# Design review: a nanobody against an MCM3-like winged helix domain

The target was an MCM3-like winged helix domain-containing protein from Euteleostomi, possibly just one domain of it.

Target sequence: MDAPVPPSQDGQTDGQTEVSADRLKEFKSSLLEVFRSAHAQSVGMNSLMESVNKDRDAPFTLTEVRAALARMQDDNQIMVADDIIFLI

Starting nanobody (VHH): EVQLVESGGGLVQTGDSLRLSCAASGSLSSFSQIAWFRQAPGKQRELVARVTRSGIINYADFAKVRFTISRDTAKQTVYLQMSSLRPEDTAVYYCAVRLLRKWYWGQGTQVTVSS

Modelled complex:
Amino acid sequence: MDAPVPPSQDGQTDGQTEVSADRLKEFKSSLLEVFRSAHAQSVGMNSLMESVNKDRDAPFTLTEVRAALARMQDDNQIMVADDIIFLI
Amino acid sequence: EVQLVESGGGLVQTGDSLRLSCAASGSLSSFSQIAWFRQAPGKQRELVARVTRSGIINYADFAKVRFTISRDTAKQTVYLQMSSLRPEDTAVYYCAVRLLRKWYWGQGTQVTVSS
Repeated sequence: MDAPVPPSQDGQTDGQTEVSADRLKEFKSSLLEVFRSAHAQSVGMNSLMESVNKDRDAPFTLTEVRAALARMQDDNQIMVADDIIFLI
Repeated sequence: EVQLVESGGGLVQTGDSLRLSCAASGSLSSFSQIAWFRQAPGKQRELVARVTRSGIINYADFAKVRFTISRDTAKQTVYLQMSSLRPEDTAVYYCAVRLLRKWYWGQGTQVTVSS
């Protein structure tokens, strides 16, 4: 029985390896819902964190969120500037 | 480090046209994205238009017909041509570029459209 792993996403890596494909898909769905429900084309990081983690059994950590956003930005799905997320 | 200086804002009337300029301290070809954003009082900053290095252009729905993003690579200058301006276009307009995975912003230029 392995001991629980401490927070694993300490930001050493970039390469979009800090978020699994399934976790990324889950995050993308949650992010799109945030934009849709707010009828908005942008959302701040704090509001995003609150909204995507509302009622979630396994909340996204900030490290996970930053990694997912970086991958989505590199894929031209969103723009992140000064901790504001813009839908493209 | 990239420095951006916007100009061309001002007070205009409904239906007027206005061209915003953004002078960049670096080569426009080195940026992966070049964009205009705007922020009206009490609202969140929103994308107006962007162009990628490969030339793909996206506009917000409110801008698709009335606004045009363009570049002059000889002058290292980005433009936003705005036509048929409406009071709801009143905002601070920001030029922004992405270089090496970081966004750089100008200080913004105020556009005020009176009825």

The site comprised target helix residues A70, Q73 and D74, strand residues S42, I78, M79, V80, A81 and F86, and loop residues N76 and I88. Numbering is sequential along each chain, with no antibody scheme. All structures and outcomes were computed rather than measured, so every binding effect is a prediction.

Each variant was made from, and compared with, the current lead. Initially this was the starting nanobody, which could not be placed reliably on the target.

## 1. Positions 58 and 98

Mutating N to Y at position 58 (CDR2) and R to F at position 98 (CDR3) gave a variant that scored below the start. Both added aromatic bulk, but neither design had a reliable pose to explain the drop.

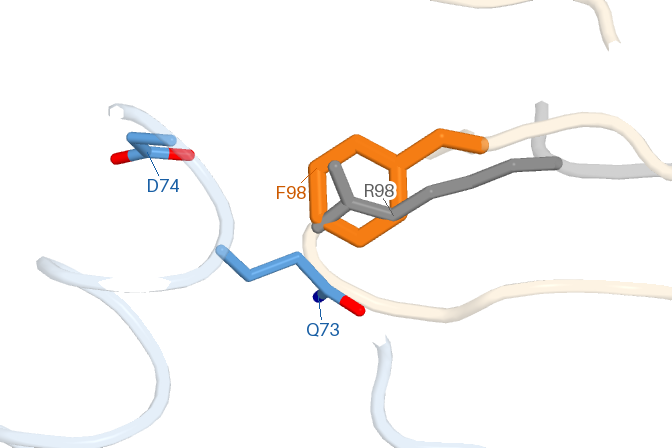
R to F at position 98, with the old side chain gray, the new one orange, and target Q73 and D74 blue. Throughout, dashed lines are the polar contacts of just the one model drawn; a bond that most other predictions lack is treated as absent in the text.

## 2. Position 103

W to F at position 103 (CDR3) left predicted binding essentially unchanged and was not kept. Placement remained uncertain with the smaller ring.

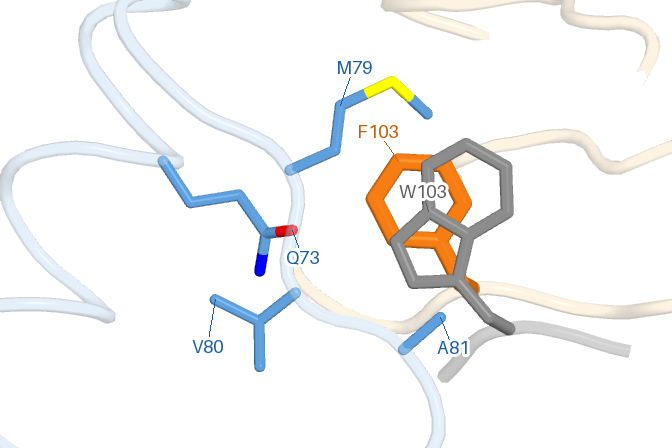
W to F at position 103, with target Q73, M79, V80 and A81.

## 3. Positions 50 and 98

For R to Y at position 50 (CDR2) with R to T at position 98, the predicted effect was negative. Two positive charges were removed, but there were no dependable contacts to interpret.

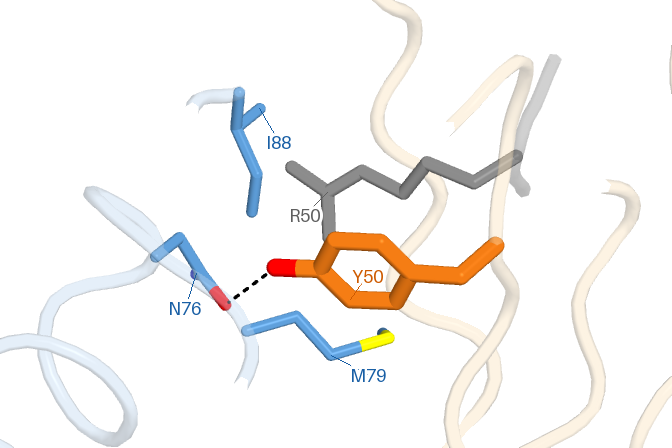
R to Y at position 50, with target N76, M79 and I88.

## 4. Position 98

R to N at position 98 scored above the start and became the current lead. A short, neutral amide replaced a long, charged side chain, and a credible pose emerged. Binder N98 had no consistent target partner, so its contacts did not explain the gain.

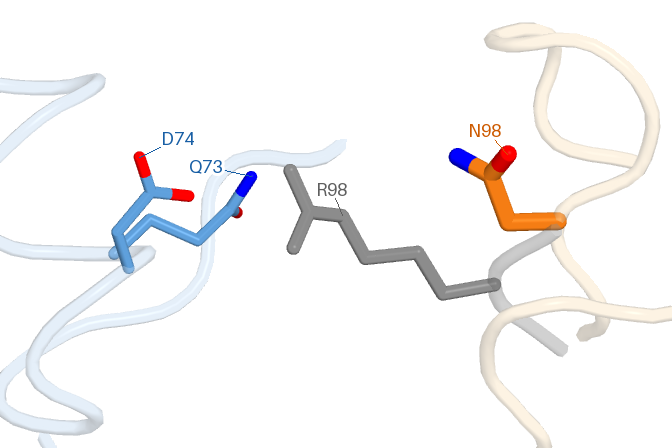
R to N at position 98, with target Q73 and D74.

## 5. Positions 33 and 35

In CDR1, Q to A at position 33 and A to D at position 35 were predicted to weaken binding greatly. Both original residues had grazed target M79, with binder Q33 also brushing target Q73; afterwards the pose was unreliable. A carboxylate beside a hydrophobic methionine may have been costly, though neither mutation was isolated.

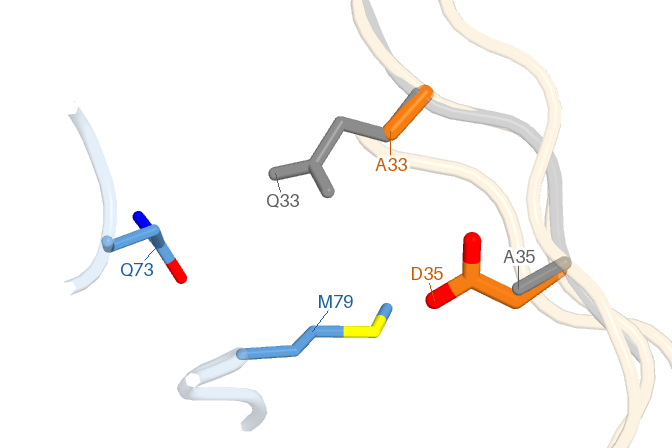
Q to A at position 33 and A to D at position 35, overlaid on the earlier pose with target Q73 and M79.

## 6. Positions 35 and 56

A to G at position 35 with I to T at position 56 (CDR2) had a positive predicted effect, and both were carried forward. Binder A35 had lightly touched target M79, and binder I56 target N76. Neither smaller replacement held a contact, leaving the gain unexplained.

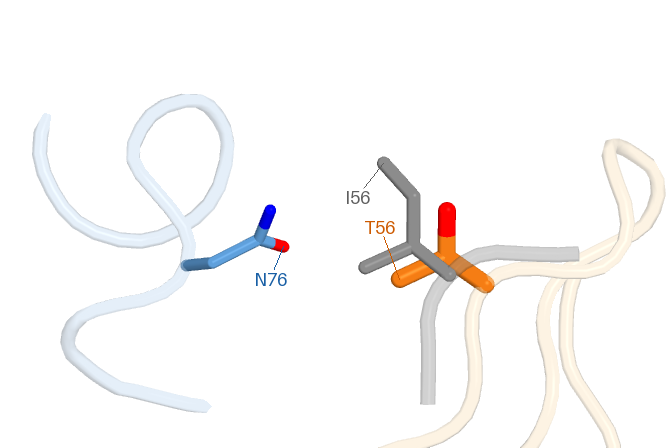
I to T at position 56, with target N76.

## 7. Positions 35 and 103

G to A at position 35, a reversion, and W to T at position 103 were predicted to strengthen binding, and both were kept. Unlike glycine, binder A35 packed against target M79. Binder W103 had rested on target M79 and A81 and hydrogen-bonded to the V80 backbone. Threonine kept that bond, packed against target M79 and V80, and added a hydrogen bond to target Q73. Its hydroxyl and methyl groups plausibly suited this polar and hydrophobic boundary.

The pose also shifted. Binder S32 and Q33 engaged target N76, while binder R50 left target N76 and M79, and binder R45 lost its backbone bond to target S42. Neither mutation could be credited alone.

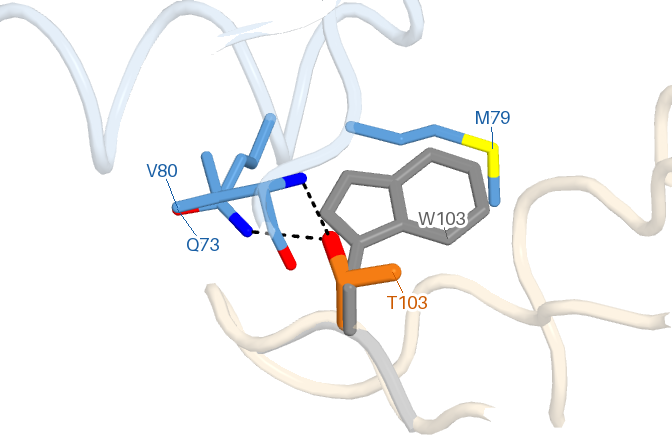
W to T at position 103, with the old binder overlaid on the new pose beside target Q73, M79 and V80.

## 8. Positions 32 and 96

With S to V at position 32 (CDR1) and A to T at position 96 (CDR3), the variant scored far below the current lead. Binder S32 had hydrogen-bonded to target N76 through both backbone and side chain, and binder A96 had sat against target M79. No reliable pose remained, perhaps because valine lacks the hydroxyl or because threonine crowded the methionine.

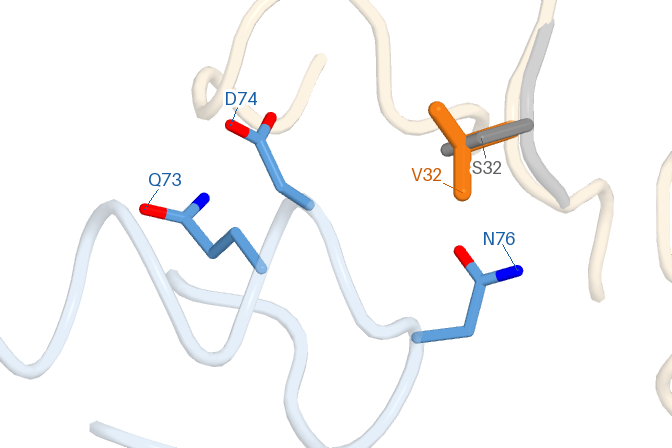
S to V at position 32, overlaid on the earlier pose with target Q73, D74 and N76.

## 9. Positions 32 and 98

The predicted effect of S to D at position 32 with N to L at position 98 was strongly negative. In the current lead, binder N98 hydrogen-bonded to the backbone of target Q73 and I78 and packed against M79. Leucine, whose side chain cannot form such bonds, only grazed target Q73, and binder D32 lost serine's bonds to target N76. The nanobody moved, and new contacts with target I88 and D82 evidently did not compensate.

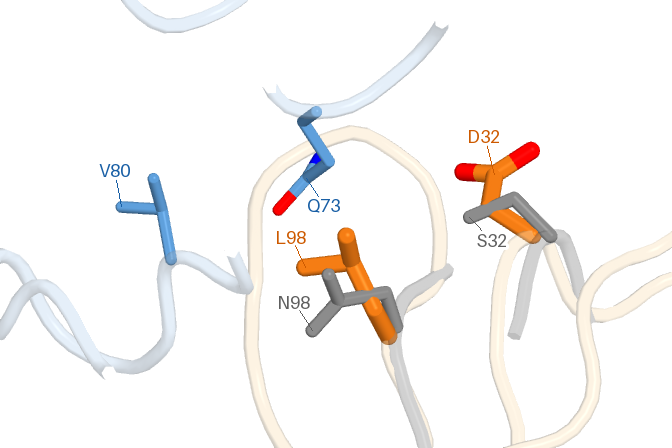
S to D at position 32 and N to L at position 98, with the old binder overlaid on the new pose beside target Q73 and V80.

## 10. Position 97

V to P at position 97 (CDR3) was predicted to weaken binding sharply. Valine had only skimmed target M79, yet proline left the pose uncertain. Proline restricts the backbone and lacks an amide hydrogen, so it may have distorted the base of CDR3.

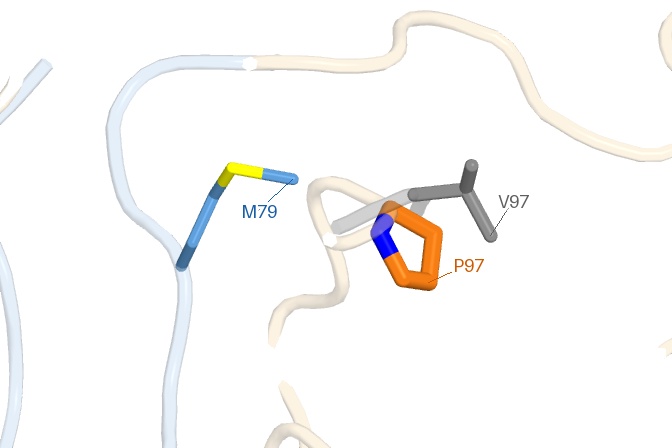
V to P at position 97, overlaid on the earlier pose with target M79.

## 11. Position 100

L to H at position 100 (CDR3) scored above the current lead and was adopted. Both residues made only glancing contact with target D74, but binder N98 gained packing against target Q73. The benefit may have been indirect, or a more polar residue may have better suited the acidic neighbor.

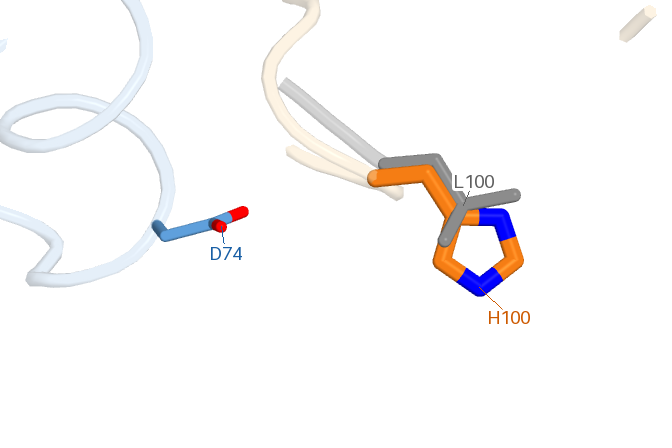
L to H at position 100, with target D74.

## 12. Positions 98 and 101

Combining N to M at position 98 with R to F at position 101 (CDR3) had a large negative predicted effect. Binder R101 had packed against target A70 and the like-charged R71, and held target D74 through a salt bridge and a backbone hydrogen bond. The variant could not be placed reliably. Losing the amide of binder N98, which bonded to the target backbone, or adding a ring beside charged residues could each have contributed.

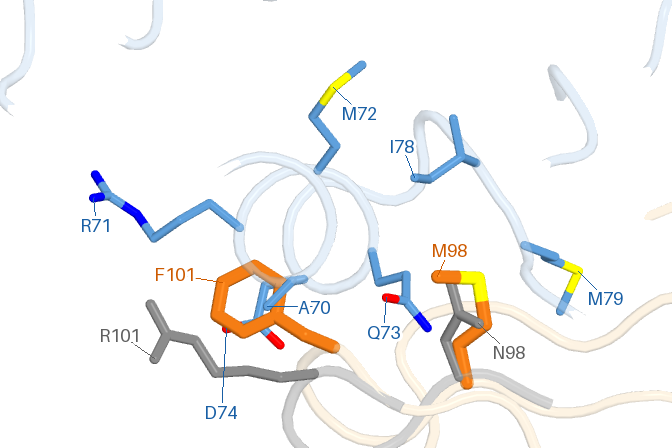
N to M at position 98 and R to F at position 101, overlaid on the earlier pose with target A70 to D74, I78 and M79.

## 13. Position 101

R to L at position 101 scored far below the current lead. Leucine kept none of arginine's contacts with the target helix. The pose changed, with binder R50 replacing S32 and Q33 in hydrogen bonding to target N76. A hydrophobic side chain here seemed to disfavor the loop's placement against the charged helix.

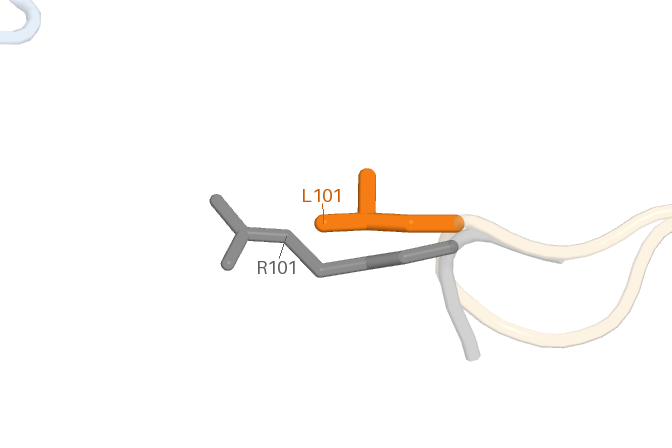
R to L at position 101, with the old binder overlaid on the new pose and no target residue near enough to draw.

## 14. Positions 98 and 103

N to D at position 98 and T to W at position 103 were together predicted to weaken binding substantially. Aspartate lost asparagine's contacts, plausibly because a carboxylate cannot donate hydrogen bonds to backbone carbonyls. Tryptophan resumed its earlier contacts but lacked threonine's bond to target Q73. The nanobody shifted, and binder S32 again released target N76. Either mutation could have been responsible.

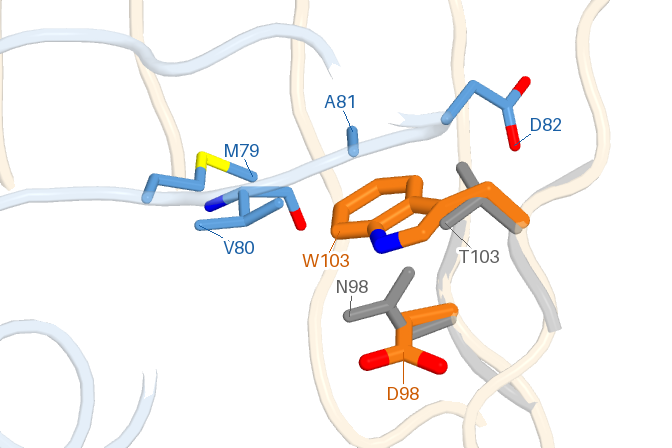
N to D at position 98 and T to W at position 103, with the old binder overlaid on the new pose beside target M79 to D82.

## 15. Position 35

For A to W at position 35, the predicted effect was severely negative. Alanine had fitted against target M79, whereas tryptophan gave no trustworthy pose. There was probably too little room for an indole ring.

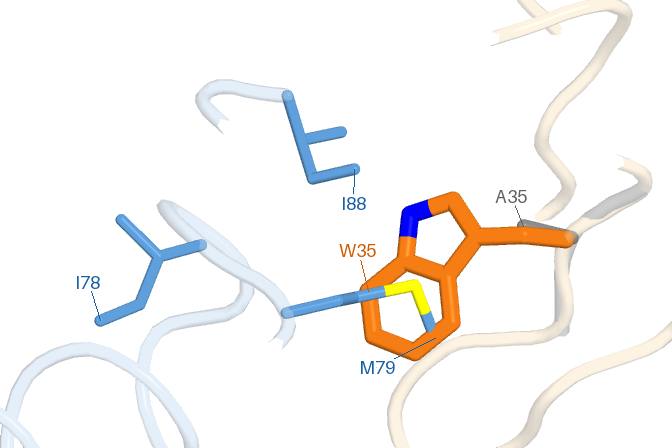
A to W at position 35, overlaid on the earlier pose with target I78, M79 and I88.

## 16. Positions 97 and 101

A variant with V to L at position 97 and R to V at position 101 scored far below the current lead. The light touch on target M79 and arginine's helix contacts both disappeared, and the pose rearranged around target N76 much as in variant 13. That resemblance suggested position 101 as a cause, without excluding position 97.

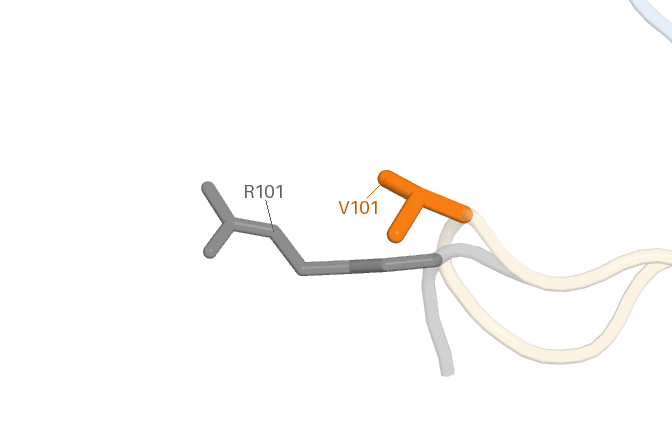
R to V at position 101, with the old binder overlaid on the new pose and no target residue near enough to draw.

## 17. Positions 56 and 101

T to I at position 56, a reversion, and R to G at position 101 were predicted to strengthen binding, and both were kept. Position 56 had no consistent contact before or after. Glycine gave up arginine's packing and salt bridge, but its backbone hydrogen-bonded to target Q73 and D74. Binder T103 added a backbone bond to target Q73, while binder Q33 lost its bond to the target N76 backbone.

The salt bridge therefore appeared dispensable. Glycine may have let the loop settle against the helix while relieving repulsion from target R71, although it was not tested alone.

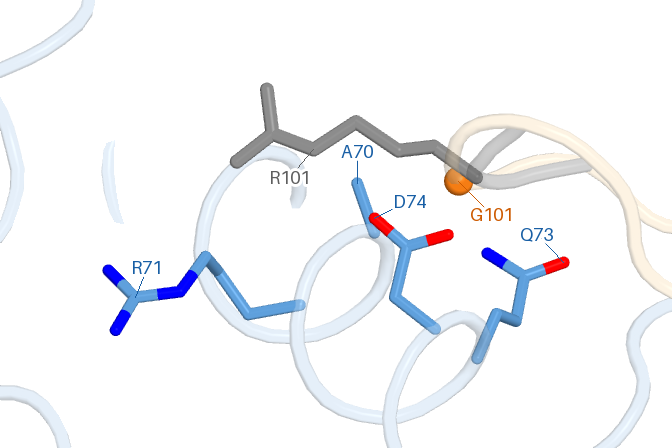
R to G at position 101, with target A70, R71, Q73 and D74.

## What the predictions favor

Variant 17 was the best design and scored far above the start, with a confidently modeled interface. It differed from the start at binder N98, H100, G101 and T103.

Final sequence: EVQLVESGGGLVQTGDSLRLSCAASGSLSSFSQIAWFRQAPGKQRELVARVTRSGIINYADFAKVRFTISRDTAKQTVYLQMSSLRPEDTAVYYCAVNLHGKTYWGQGTQVTVSS

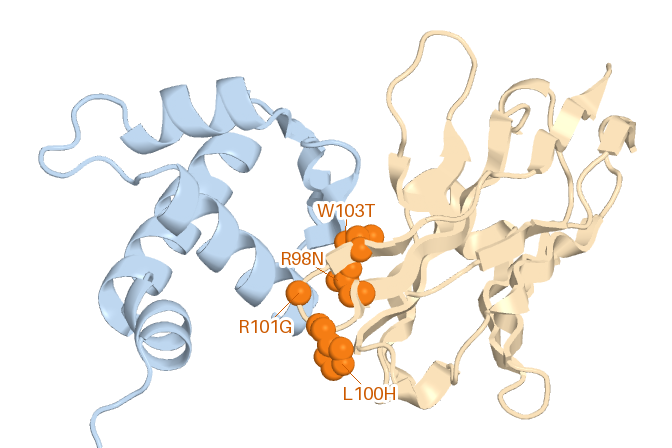
The final complex, with the target pale blue, the binder pale orange, and side chains that differ from the start as orange spheres.

The predictions favored close packing around target M79, supplied by binder Q33, A35, F37, A96, N98 and T103, with small residues at positions 35 and 96. Binder F37, R45, L47, R50 and W105 covered the hydrophobic patch of target V80, A81, F86 and I88, and binder Q44 hydrogen-bonded to target S42. The framework residues among these were never varied.

Along the polar edge, the models favored compact hydrogen-bonding residues: serine at 32 for target N76, asparagine at 98 for the target Q73 and I78 backbone, glycine at 101 for target Q73 and D74, and threonine at 103 for target Q73 and V80. Histidine was preferred to leucine at 100.

Single mutations argued against tryptophan at 35, proline at 97 and leucine at 101. Paired mutations argued, less conclusively, against aspartate at 35, other hydrophobic side chains at 101, and replacing binder S32, A96 or N98.